# Substitutions in a minibinder against a yeast redoxin domain

The target was a redoxin domain-containing protein from Saccharomycetales, possibly one domain of a longer chain: MSLQVGDKFPSNIEFQHIPINVSEVENNNVLKCEIPTLLKLDKVFEKLADTETPNVLIVAVPGAFTPTCTENHIPPYLEHLSDLKAEKHIGAVIIIATNDAFVLNAWGKLLIKDAIKNVASIKEANGPSVYFASDVNGSFSKSFDLASDKGTGIRTSRYATVIDSKDKTVKYFGVEVERGVKFSGLDAVLGAKL

The starting design was a 93-residue minibinder: GEVDDLFDEMMEAWERFSKRAKKAAKADDDDDDDDDDDDFEYSDKYSPPFFYFLEAMSSAARFASSSDPKEAKQYLSAFKIKAKRFINLVDNN

A model of the two together, with the target as the first chain:
Amino acid sequence: MSLQVGDKFPSNIEFQHIPINVSEVENNNVLKCEIPTLLKLDKVFEKLADTETPNVLIVAVPGAFTPTCTENHIPPYLEHLSDLKAEKHIGAVIIIATNDAFVLNAWGKLLIKDAIKNVASIKEANGPSVYFASDVNGSFSKSFDLASDKGTGIRTSRYATVIDSKDKTVKYFGVEVERGVKFSGLDAVLGAKL
Amino acid sequence: GEVDDLFDEMMEAWERFSKRAKKAAKADDDDDDDDDDDDFEYSDKYSPPFFYFLEAMSSAARFASSSDPKEAKQYLSAFKIKAKRFINLVDNN
Repeated sequence: MSLQVGDKFPSNIEFQHIPINVSEVENNNVLKCEIPTLLKLDKVFEKLADTETPNVLIVAVPGAFTPTCTENHIPPYLEHLSDLKAEKHIGAVIIIATNDAFVLNAWGKLLIKDAIKNVASIKEANGPSVYFASDVNGSFSKSFDLASDKGTGIRTSRYATVIDSKDKTVKYFGVEVERGVKFSGLDAVLGAKL
Repeated sequence: GEVDDLFDEMMEAWERFSKRAKKAAKADDDDDDDDDDDDFEYSDKYSPPFFYFLEAMSSAARFASSSDPKEAKQYLSAFKIKAKRFINLVDNN
């Protein structure tokens, strides 16, 4: 099953993550981290449902530290968090891959540090909450036919989806079937009617 | 300390490795058929170094977060082995 606009997002979805505090990331050692904890999506939806920013954006990448993910796909999102919040009412941005939570935490801290160099206001933490989380064994993405075993491990497709926390309705879904970032990137989400 | 120095050396090698991969993935005006920018870890050119880097990163983070001395020793050893292999492959390829 793939995600489709208008579908109800499933309950009880969990990722593993190590929380990142964007206001402190410049001063943190990339390797000084806590152990992974659960990111329970139902709790994210509950927190945001009665706010002015009830939309949750999930962005899935084939792998942390790969060139397209690191250079072309994720940095634009991080540099435009305020636009995502103001224009699309997004209260949370959850970046996922099948890498372990330790790798994703390190990658996320490095990308946020780089984004702050271009957009210093990120460290004020006034935008959406930002998570770098592990889709453990690709189980979430696999349940929608958005992951496959590549011999060296399970990898997700490159995709983005937006869920309205109020009723858990999928408001946007875009997946890449060819090289590039056409339907899962910042421009596609900012251009969508949410 | 020695662990911090090796980690810094690994990250410097990562920067050099990423520059080569970024140049190849952008496919200059001449020819872009040699490299696979979306399946980076499955390219023969990049596979062994990239996987050593990922394993080193995971091992270093697990070492830093471990409270069990026996597990910490194992993660530290894995980090040193994988980081040095990554650096060697980057600098000798």

The site ran from a target loop spanning Asn29 to Ile35, across a helix bearing Phe102 and Ala106, to the loops around Phe65 and Thr152. The binder covered it with two helices and the acidic loop between them. All structures and outcomes here were predicted computationally, and none has been tested by experiment.

## Step 1: S65M

The binder was modified through S65M, and its predicted affinity fell sharply. Ser65, in the binder's second helix, had rested against target Ile35. Methionine reached target Pro36 and Phe102 instead, while binder Met57 lost target Ala106. The long side chain may have held the helix away from the surface. The starting design was retained.

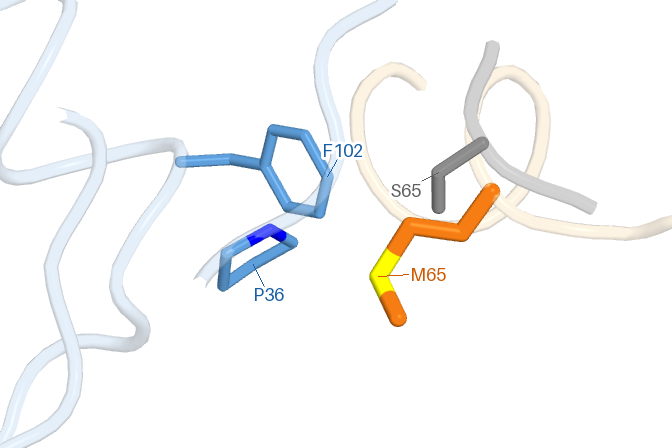
S65M near target Pro36 and Phe102, with the old binder laid onto the new pose, the old side chain gray, the new one orange and target residues blue. Only one of the repeated predictions is pictured each time, with dashes for its possible hydrogen bonds; a bond that most other predictions lack is treated as absent in the text.

## Step 2: F40V

With F40V, engagement of the target was predicted to be preserved. Phe40, in the binder's loop, had lain against target Thr66 and Pro67, whereas the shorter valine made no lasting contact. The pose shifted: binder Trp14 gained a hydrogen bond to the backbone of target Phe65 and touched Thr70, and binder Met57 reached Phe65. These gains may have offset the loss, but the substitution was not kept.

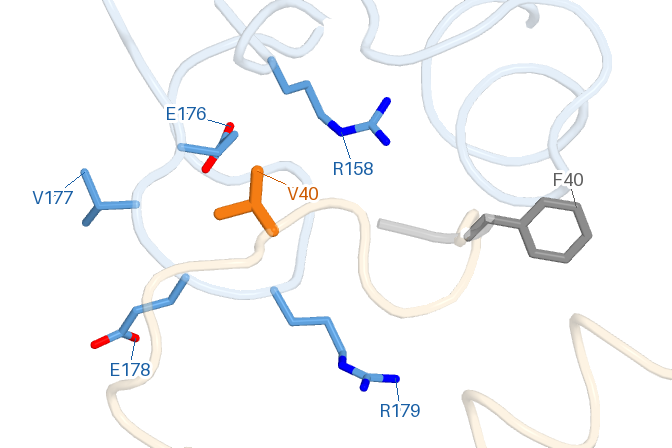
F40V near target Arg158 and Glu176 to Arg179, with the old binder laid onto the new pose.

## Step 3: F50Y

The computed outcome of F50Y was an improvement in binding. In the binder's second helix, the ring stayed against target Phe65 and Thr66, and the added hydroxyl formed a hydrogen bond to the backbone of target Ala64. Binder Met57 also gained target Phe65, and binder Ser65 gained target Cys33. Tyrosine probably suited this spot because it satisfied a polar backbone group without giving up aromatic packing. This became the best design so far.

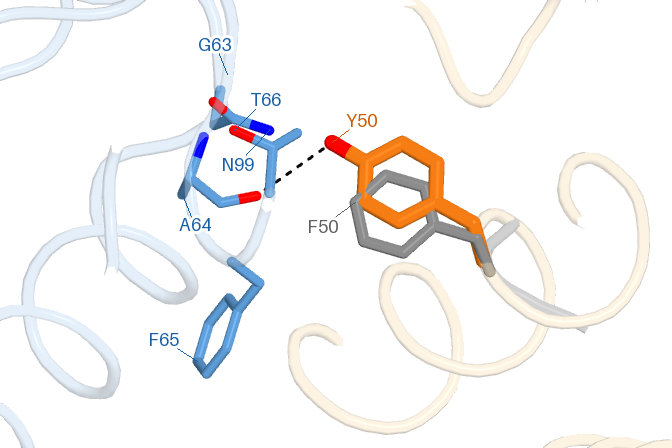
F50Y beside target Gly63 to Thr66 and Asn99.

## Step 4: D30H

D30H was evaluated for its effect on binding, and the predicted call was neutral. Neither aspartate nor histidine at this binder loop position engaged the target consistently, so removing the charge seemed to matter little. Asp30 stayed.

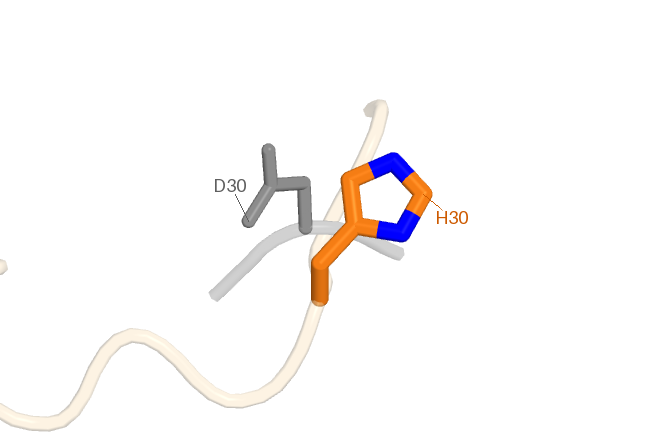
D30H, with no target residue close enough to be drawn.

## Step 5: F7M/Y42W/R62H

With F7M/Y42W/R62H, the binder likely ranked far below the best design so far. Met7, in the first helix, kept target Leu31 and added Val30. In the binder's loop, Trp42 lay against target Arg155, where tyrosine had met Lys150. His62, in the second helix, still touched target Phe102 but lacked arginine's salt bridge to Asp100. Binder Ala60 and Ser65 also lost target Leu31 and Cys33, respectively. The missing salt bridge was a plausible cause, though no substitution was tested alone. All were discarded.

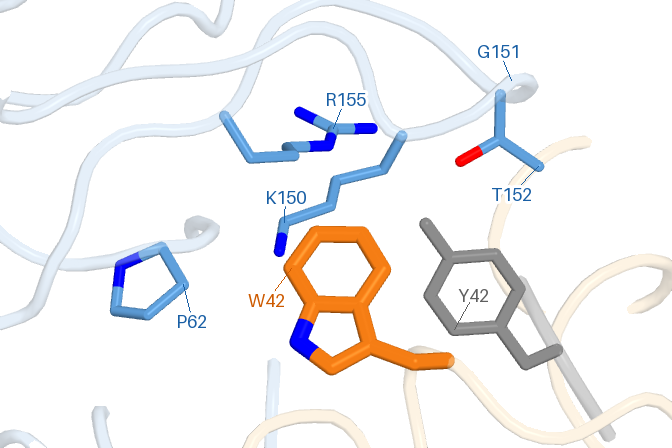
Y42W among target Pro62, Lys150, Gly151, Thr152 and Arg155.

## Step 6: M11W/W14I/D38Y

Against the best design so far, M11W/W14I/D38Y lost heavily on predicted affinity. The variant could not be placed reliably on the target, so its contacts were unknown. In the binder's first helix, Met11 had grazed target Leu110 and Trp14 had leaned on target Phe65, while loop residue Asp38 had no stable partner at this stage. Crowding at position 11 or loss of the large ring at 14 could have contributed. Nothing was carried forward.

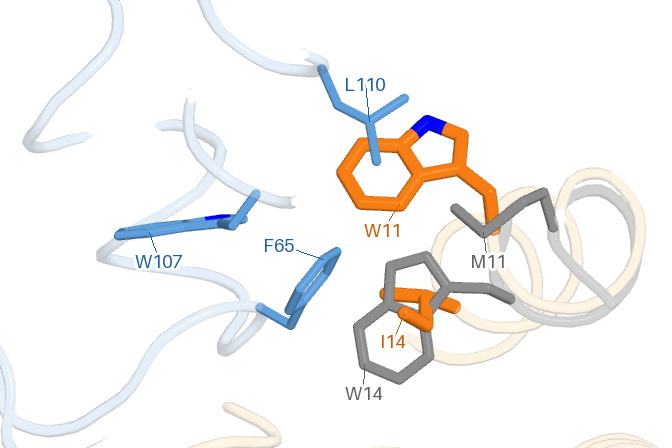
M11W and W14I near target Phe65, Trp107 and Leu110, with the variant laid onto the earlier design's pose.

## Step 7: S65A

Through S65A, the binder's predicted affinity rose. Serine had touched only target Cys33, whereas alanine nestled against Cys33, Glu34 and Ile35. Binder Phe7 gained target Val30 and binder Ala61 gained Cys33, although binder Ala60 lost target Leu31. Together with step 1, this suggested a tight space suited to a small nonpolar side chain, and alanine's preference for helices may also have helped. The best design so far now carried F50Y/S65A.

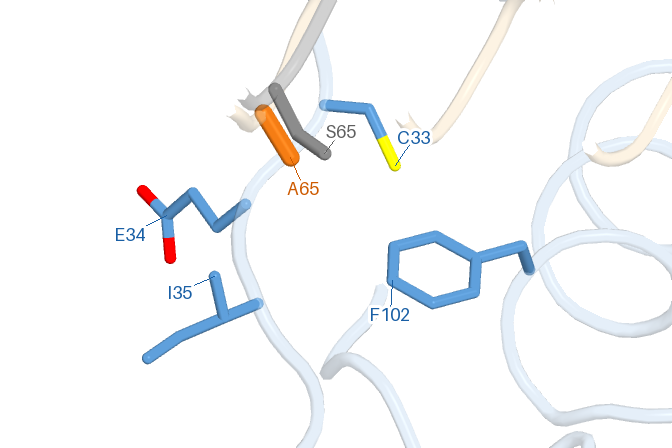
S65A beside target Cys33, Glu34, Ile35 and Phe102.

## Step 8: Y50F/A64S/A65S

If the binder took on Y50F/A64S/A65S, its engagement was expected to be severely impaired. Binder Phe50 kept its packing but could not hydrogen-bond to the backbone of target Ala64. Binder Ser65 retained only target Cys33, which binder Ala61 no longer touched, and binder Met57 gained target Val103. The new Ser64 still met target Leu31. Undoing both earlier gains probably explained much of the drop, leaving the share of A64S unknown. The variant was set aside.

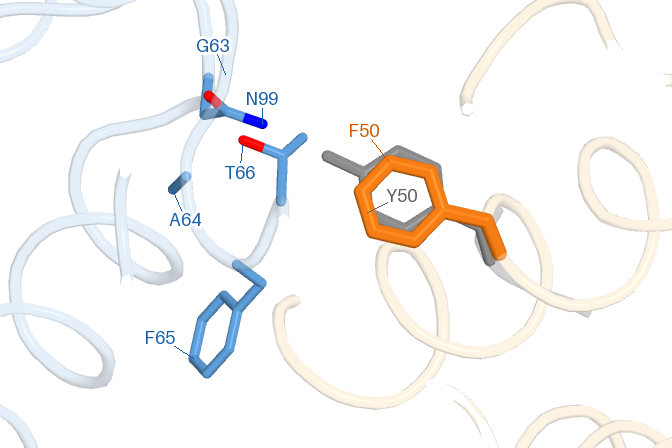
Y50F beside target Gly63 to Thr66 and Asn99.

## Step 9: K22R

The predicted outcome of K22R was essentially no change in binding. From the binder's first helix, arginine kept lysine's salt bridge to target Glu71 and also lay against that residue. Binder Asp38 gained a backbone hydrogen bond to target Arg155, which binder Glu41 also pressed against. Either positive side chain appeared adequate, and Lys22 stayed.

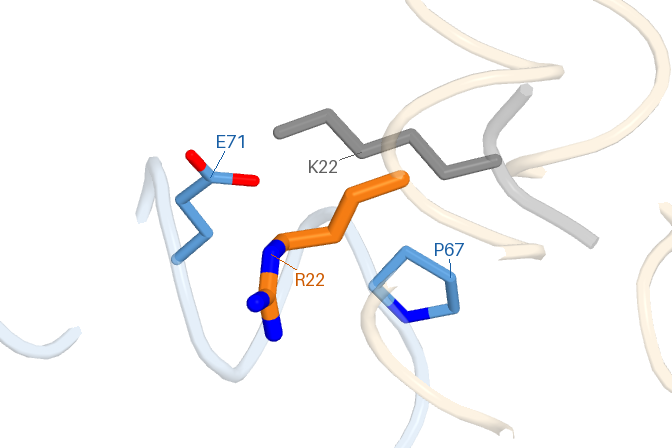
K22R near target Pro67 and Glu71.

## Step 10: D30H

D30H was evaluated again, now alongside S65A, and the computed effect on binding was neutral. As before, this binder loop position had no persistent target partner with either side chain. It was not adopted.

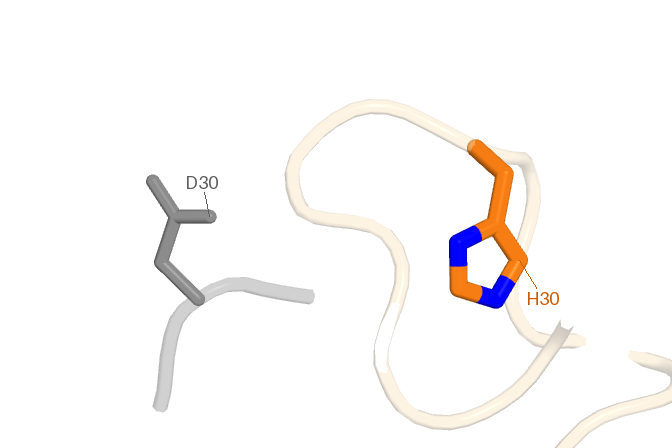
D30H with the old binder laid onto the new pose and no target residue near enough to be drawn.

## Step 11: A64G

With A64G, the binder likely ranked alongside the best design so far. Ala64, in its second helix, had rested on target Leu31, while glycine only brushed Leu31, Lys32 and Cys33. Binder Glu41 gained packing against target Arg155. The methyl group seemed dispensable, but removing it offered no advantage, so alanine remained.

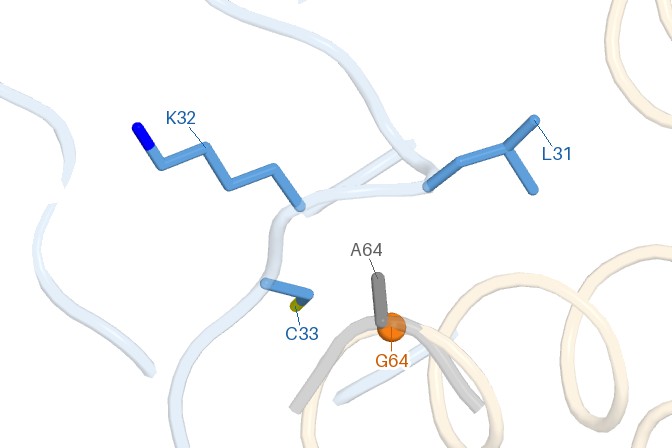
A64G beside target Leu31, Lys32 and Cys33.

## Step 12: F7M/D33Q/R62W

The F7M/D33Q/R62W variant lost to the best design so far by a wide margin in predicted affinity. No trustworthy arrangement of the complex emerged. Binder Phe7 had covered target Val30 and Leu31, binder Arg62 had paired with target Asp100 and touched Phe102, and binder Asp33 had no regular contact. Tryptophan could not supply that salt bridge. However, both this variant and step 5 replaced Phe7 and Arg62 together, so their effects could not be separated. The variant was dropped.

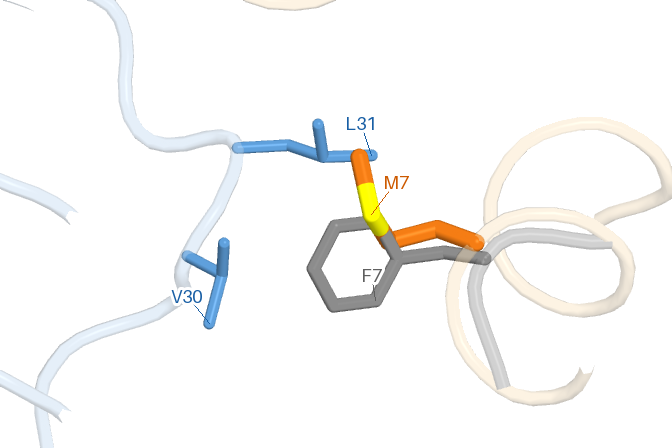
F7M beside target Val30 and Leu31.

## Step 13: D33Y

The binder was altered through D33Y, and its modelled affinity held steady. Like the aspartate, the tyrosine in the binder's loop found no lasting hold on the target, which probably explained why so different a side chain was tolerated. It was not kept at this step.

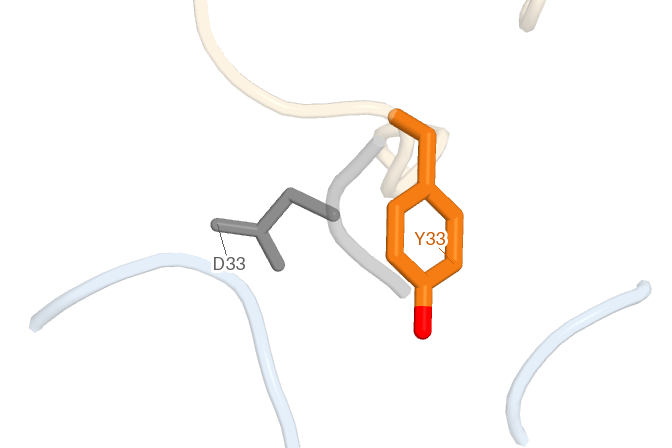
D33Y with the old binder laid onto the new pose and no target residue within drawing range.

## Step 14: D38Y/F53V/A65Q

On taking D38Y/F53V/A65Q, the binder was expected to engage the target far less well. Its position on the target was too uncertain to read contacts from. Binder Asp38 had only skimmed target Pro62, but binder Phe53 had lain against target Phe65, and binder Ala65 had fitted against target Cys33 to Ile35. Valine removed an aromatic ring, and glutamine put bulk where methionine had fared poorly. Either could have mattered, as could D38Y, which also appeared in step 6. None was retained.

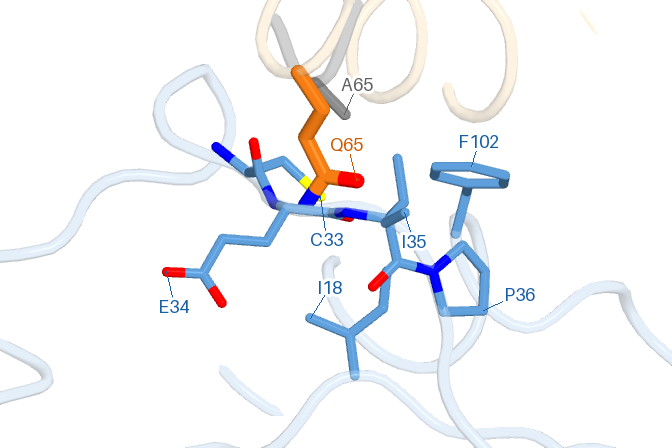
A65Q near target Ile18, Cys33 to Pro36 and Phe102, with the variant laid onto the earlier design's pose.

## Step 15: D38N

For D38N, the computed outcome was no real change in engagement. The binder loop gave up its faint contact with target Pro62, and binder Glu41 gained packing against target Arg155. Although Asp38 had formed a salt bridge with target Arg158 in the starting design, its charge appeared unnecessary here. Aspartate stayed.

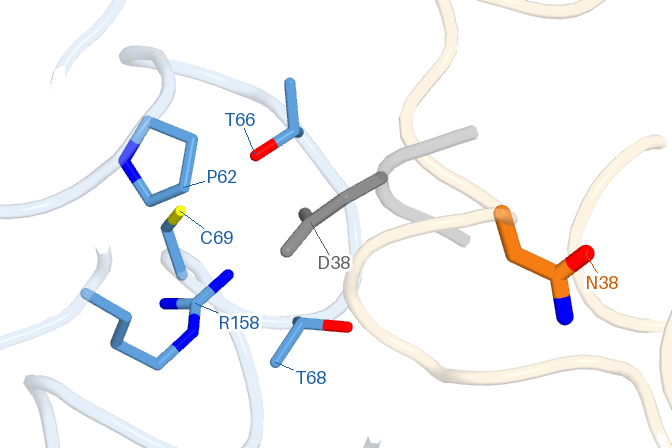
D38N near target Pro62, Thr66, Thr68, Cys69 and Arg158.

## Step 16: V3A/F7Y/S47R

V3A/F7Y/S47R was assessed for binding, and the predicted call was neutral. In the binder's first helix, Ala3 grazed target Leu31 as valine had, and Tyr7 preserved the ring's contacts with target Val30 and Leu31. Arg47, in the second helix, reached target Thr152, which serine had not. The combination was tolerated but not carried forward.

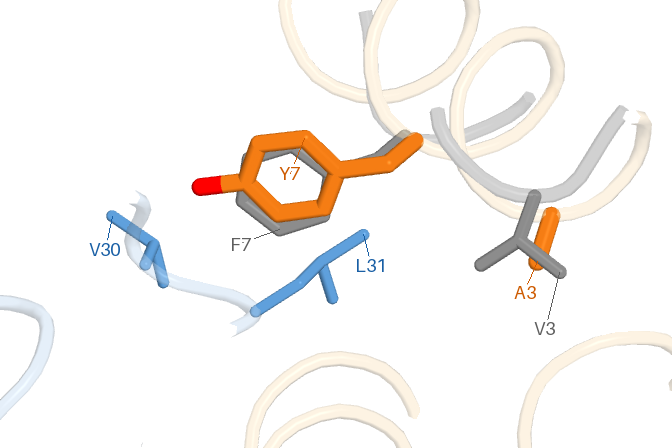
F7Y and V3A beside target Val30 and Leu31.

## Step 17: D33Y/D34M/A61M

With D33Y/D34M/A61M, the binder likely ranked above the best design so far. Ala61, in its second helix, had touched target Cys33 and Phe102. Methionine kept both and extended to Val30, Leu31 and Ala106, apparently filling a hydrophobic hollow between the target's loop and helix. Binder Glu41 also gained packing against target Arg155.

Binder Tyr33 and Met34 made no sustained target contact, and D33Y alone had been neutral. A61M was therefore the likeliest source of the gain, although it was not isolated and the loop's reduced negative charge could have contributed. All three substitutions were carried forward.

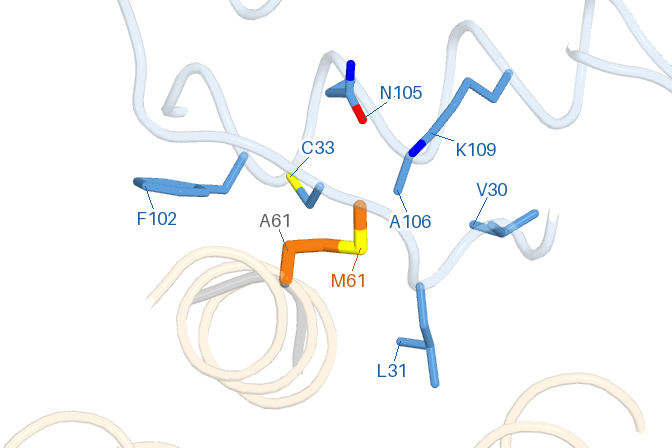
A61M among target Val30, Leu31, Cys33, Phe102, Asn105, Ala106 and Lys109.

## Step 18: D4E

Against the best design so far, D4E tied on predicted affinity. Both acidic side chains, near the start of the binder's first helix, only skirted target Asn29 and Leu31. The extra length found no new partner, and Asp4 was retained.

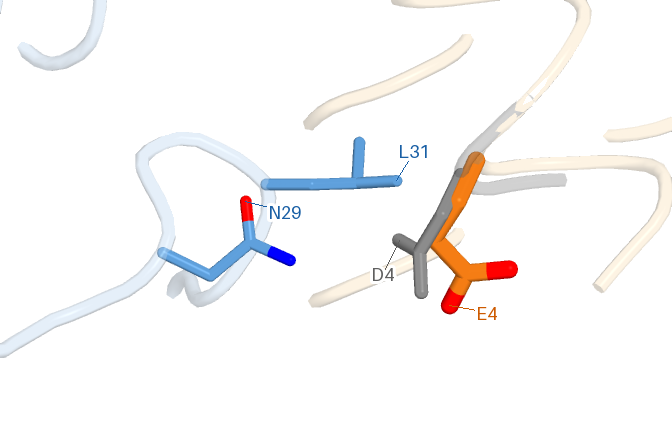
D4E near target Asn29 and Leu31.

## The final design

The best design overall came from step 17 and carried D33Y/D34M/F50Y/A61M/S65A. It was predicted to bind far better than the start, with a confidently modelled interface.

Its sequence was: GEVDDLFDEMMEAWERFSKRAKKAAKADDDDDYMDDDDDFEYSDKYSPPYFYFLEAMSSAMRFAASSDPKEAKQYLSAFKIKAKRFINLVDNN

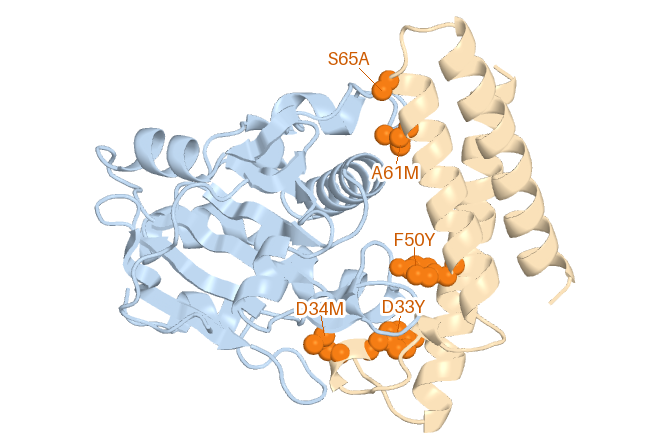
The final complex, with the target pale blue, the binder pale orange and side chains that differ from the start shown as orange spheres.

## What the predictions favored at this target

The predictions favored hydrophobic coverage of two target patches. Around target Phe65, the binder placed Trp14, Tyr50, Phe53 and Leu54, with tyrosine preferred at position 50, probably for its backbone hydrogen bond. At the patch formed by target Val30, Leu31, Cys33, Phe102 and Ala106, the best design used an aromatic ring at binder position 7 and methionines at 57 and 61. Binder position 65 favored alanine over serine and, by a wide margin, over methionine.

Polar contacts completed the interface. Binder Arg62 and Ser58 met target Asp100, binder Glu41 paired with target Arg155, binder Tyr42 engaged target Lys150 and Thr152, and either lysine or arginine at binder position 22 served target Glu71.

The clearest thing to avoid was bulk at binder position 65. Variants that removed Trp14, Phe53 or Arg62, or introduced Met7 or Tyr38, also fared much worse in the predictions, though always alongside other substitutions. Single changes at binder positions 4, 30, 33, 40 and 64, and asparagine at 38, made little predicted difference. The results favored preserving the aromatic cluster and the Asp100 salt bridge, with a long hydrophobic side chain at 61 and a small one at 65.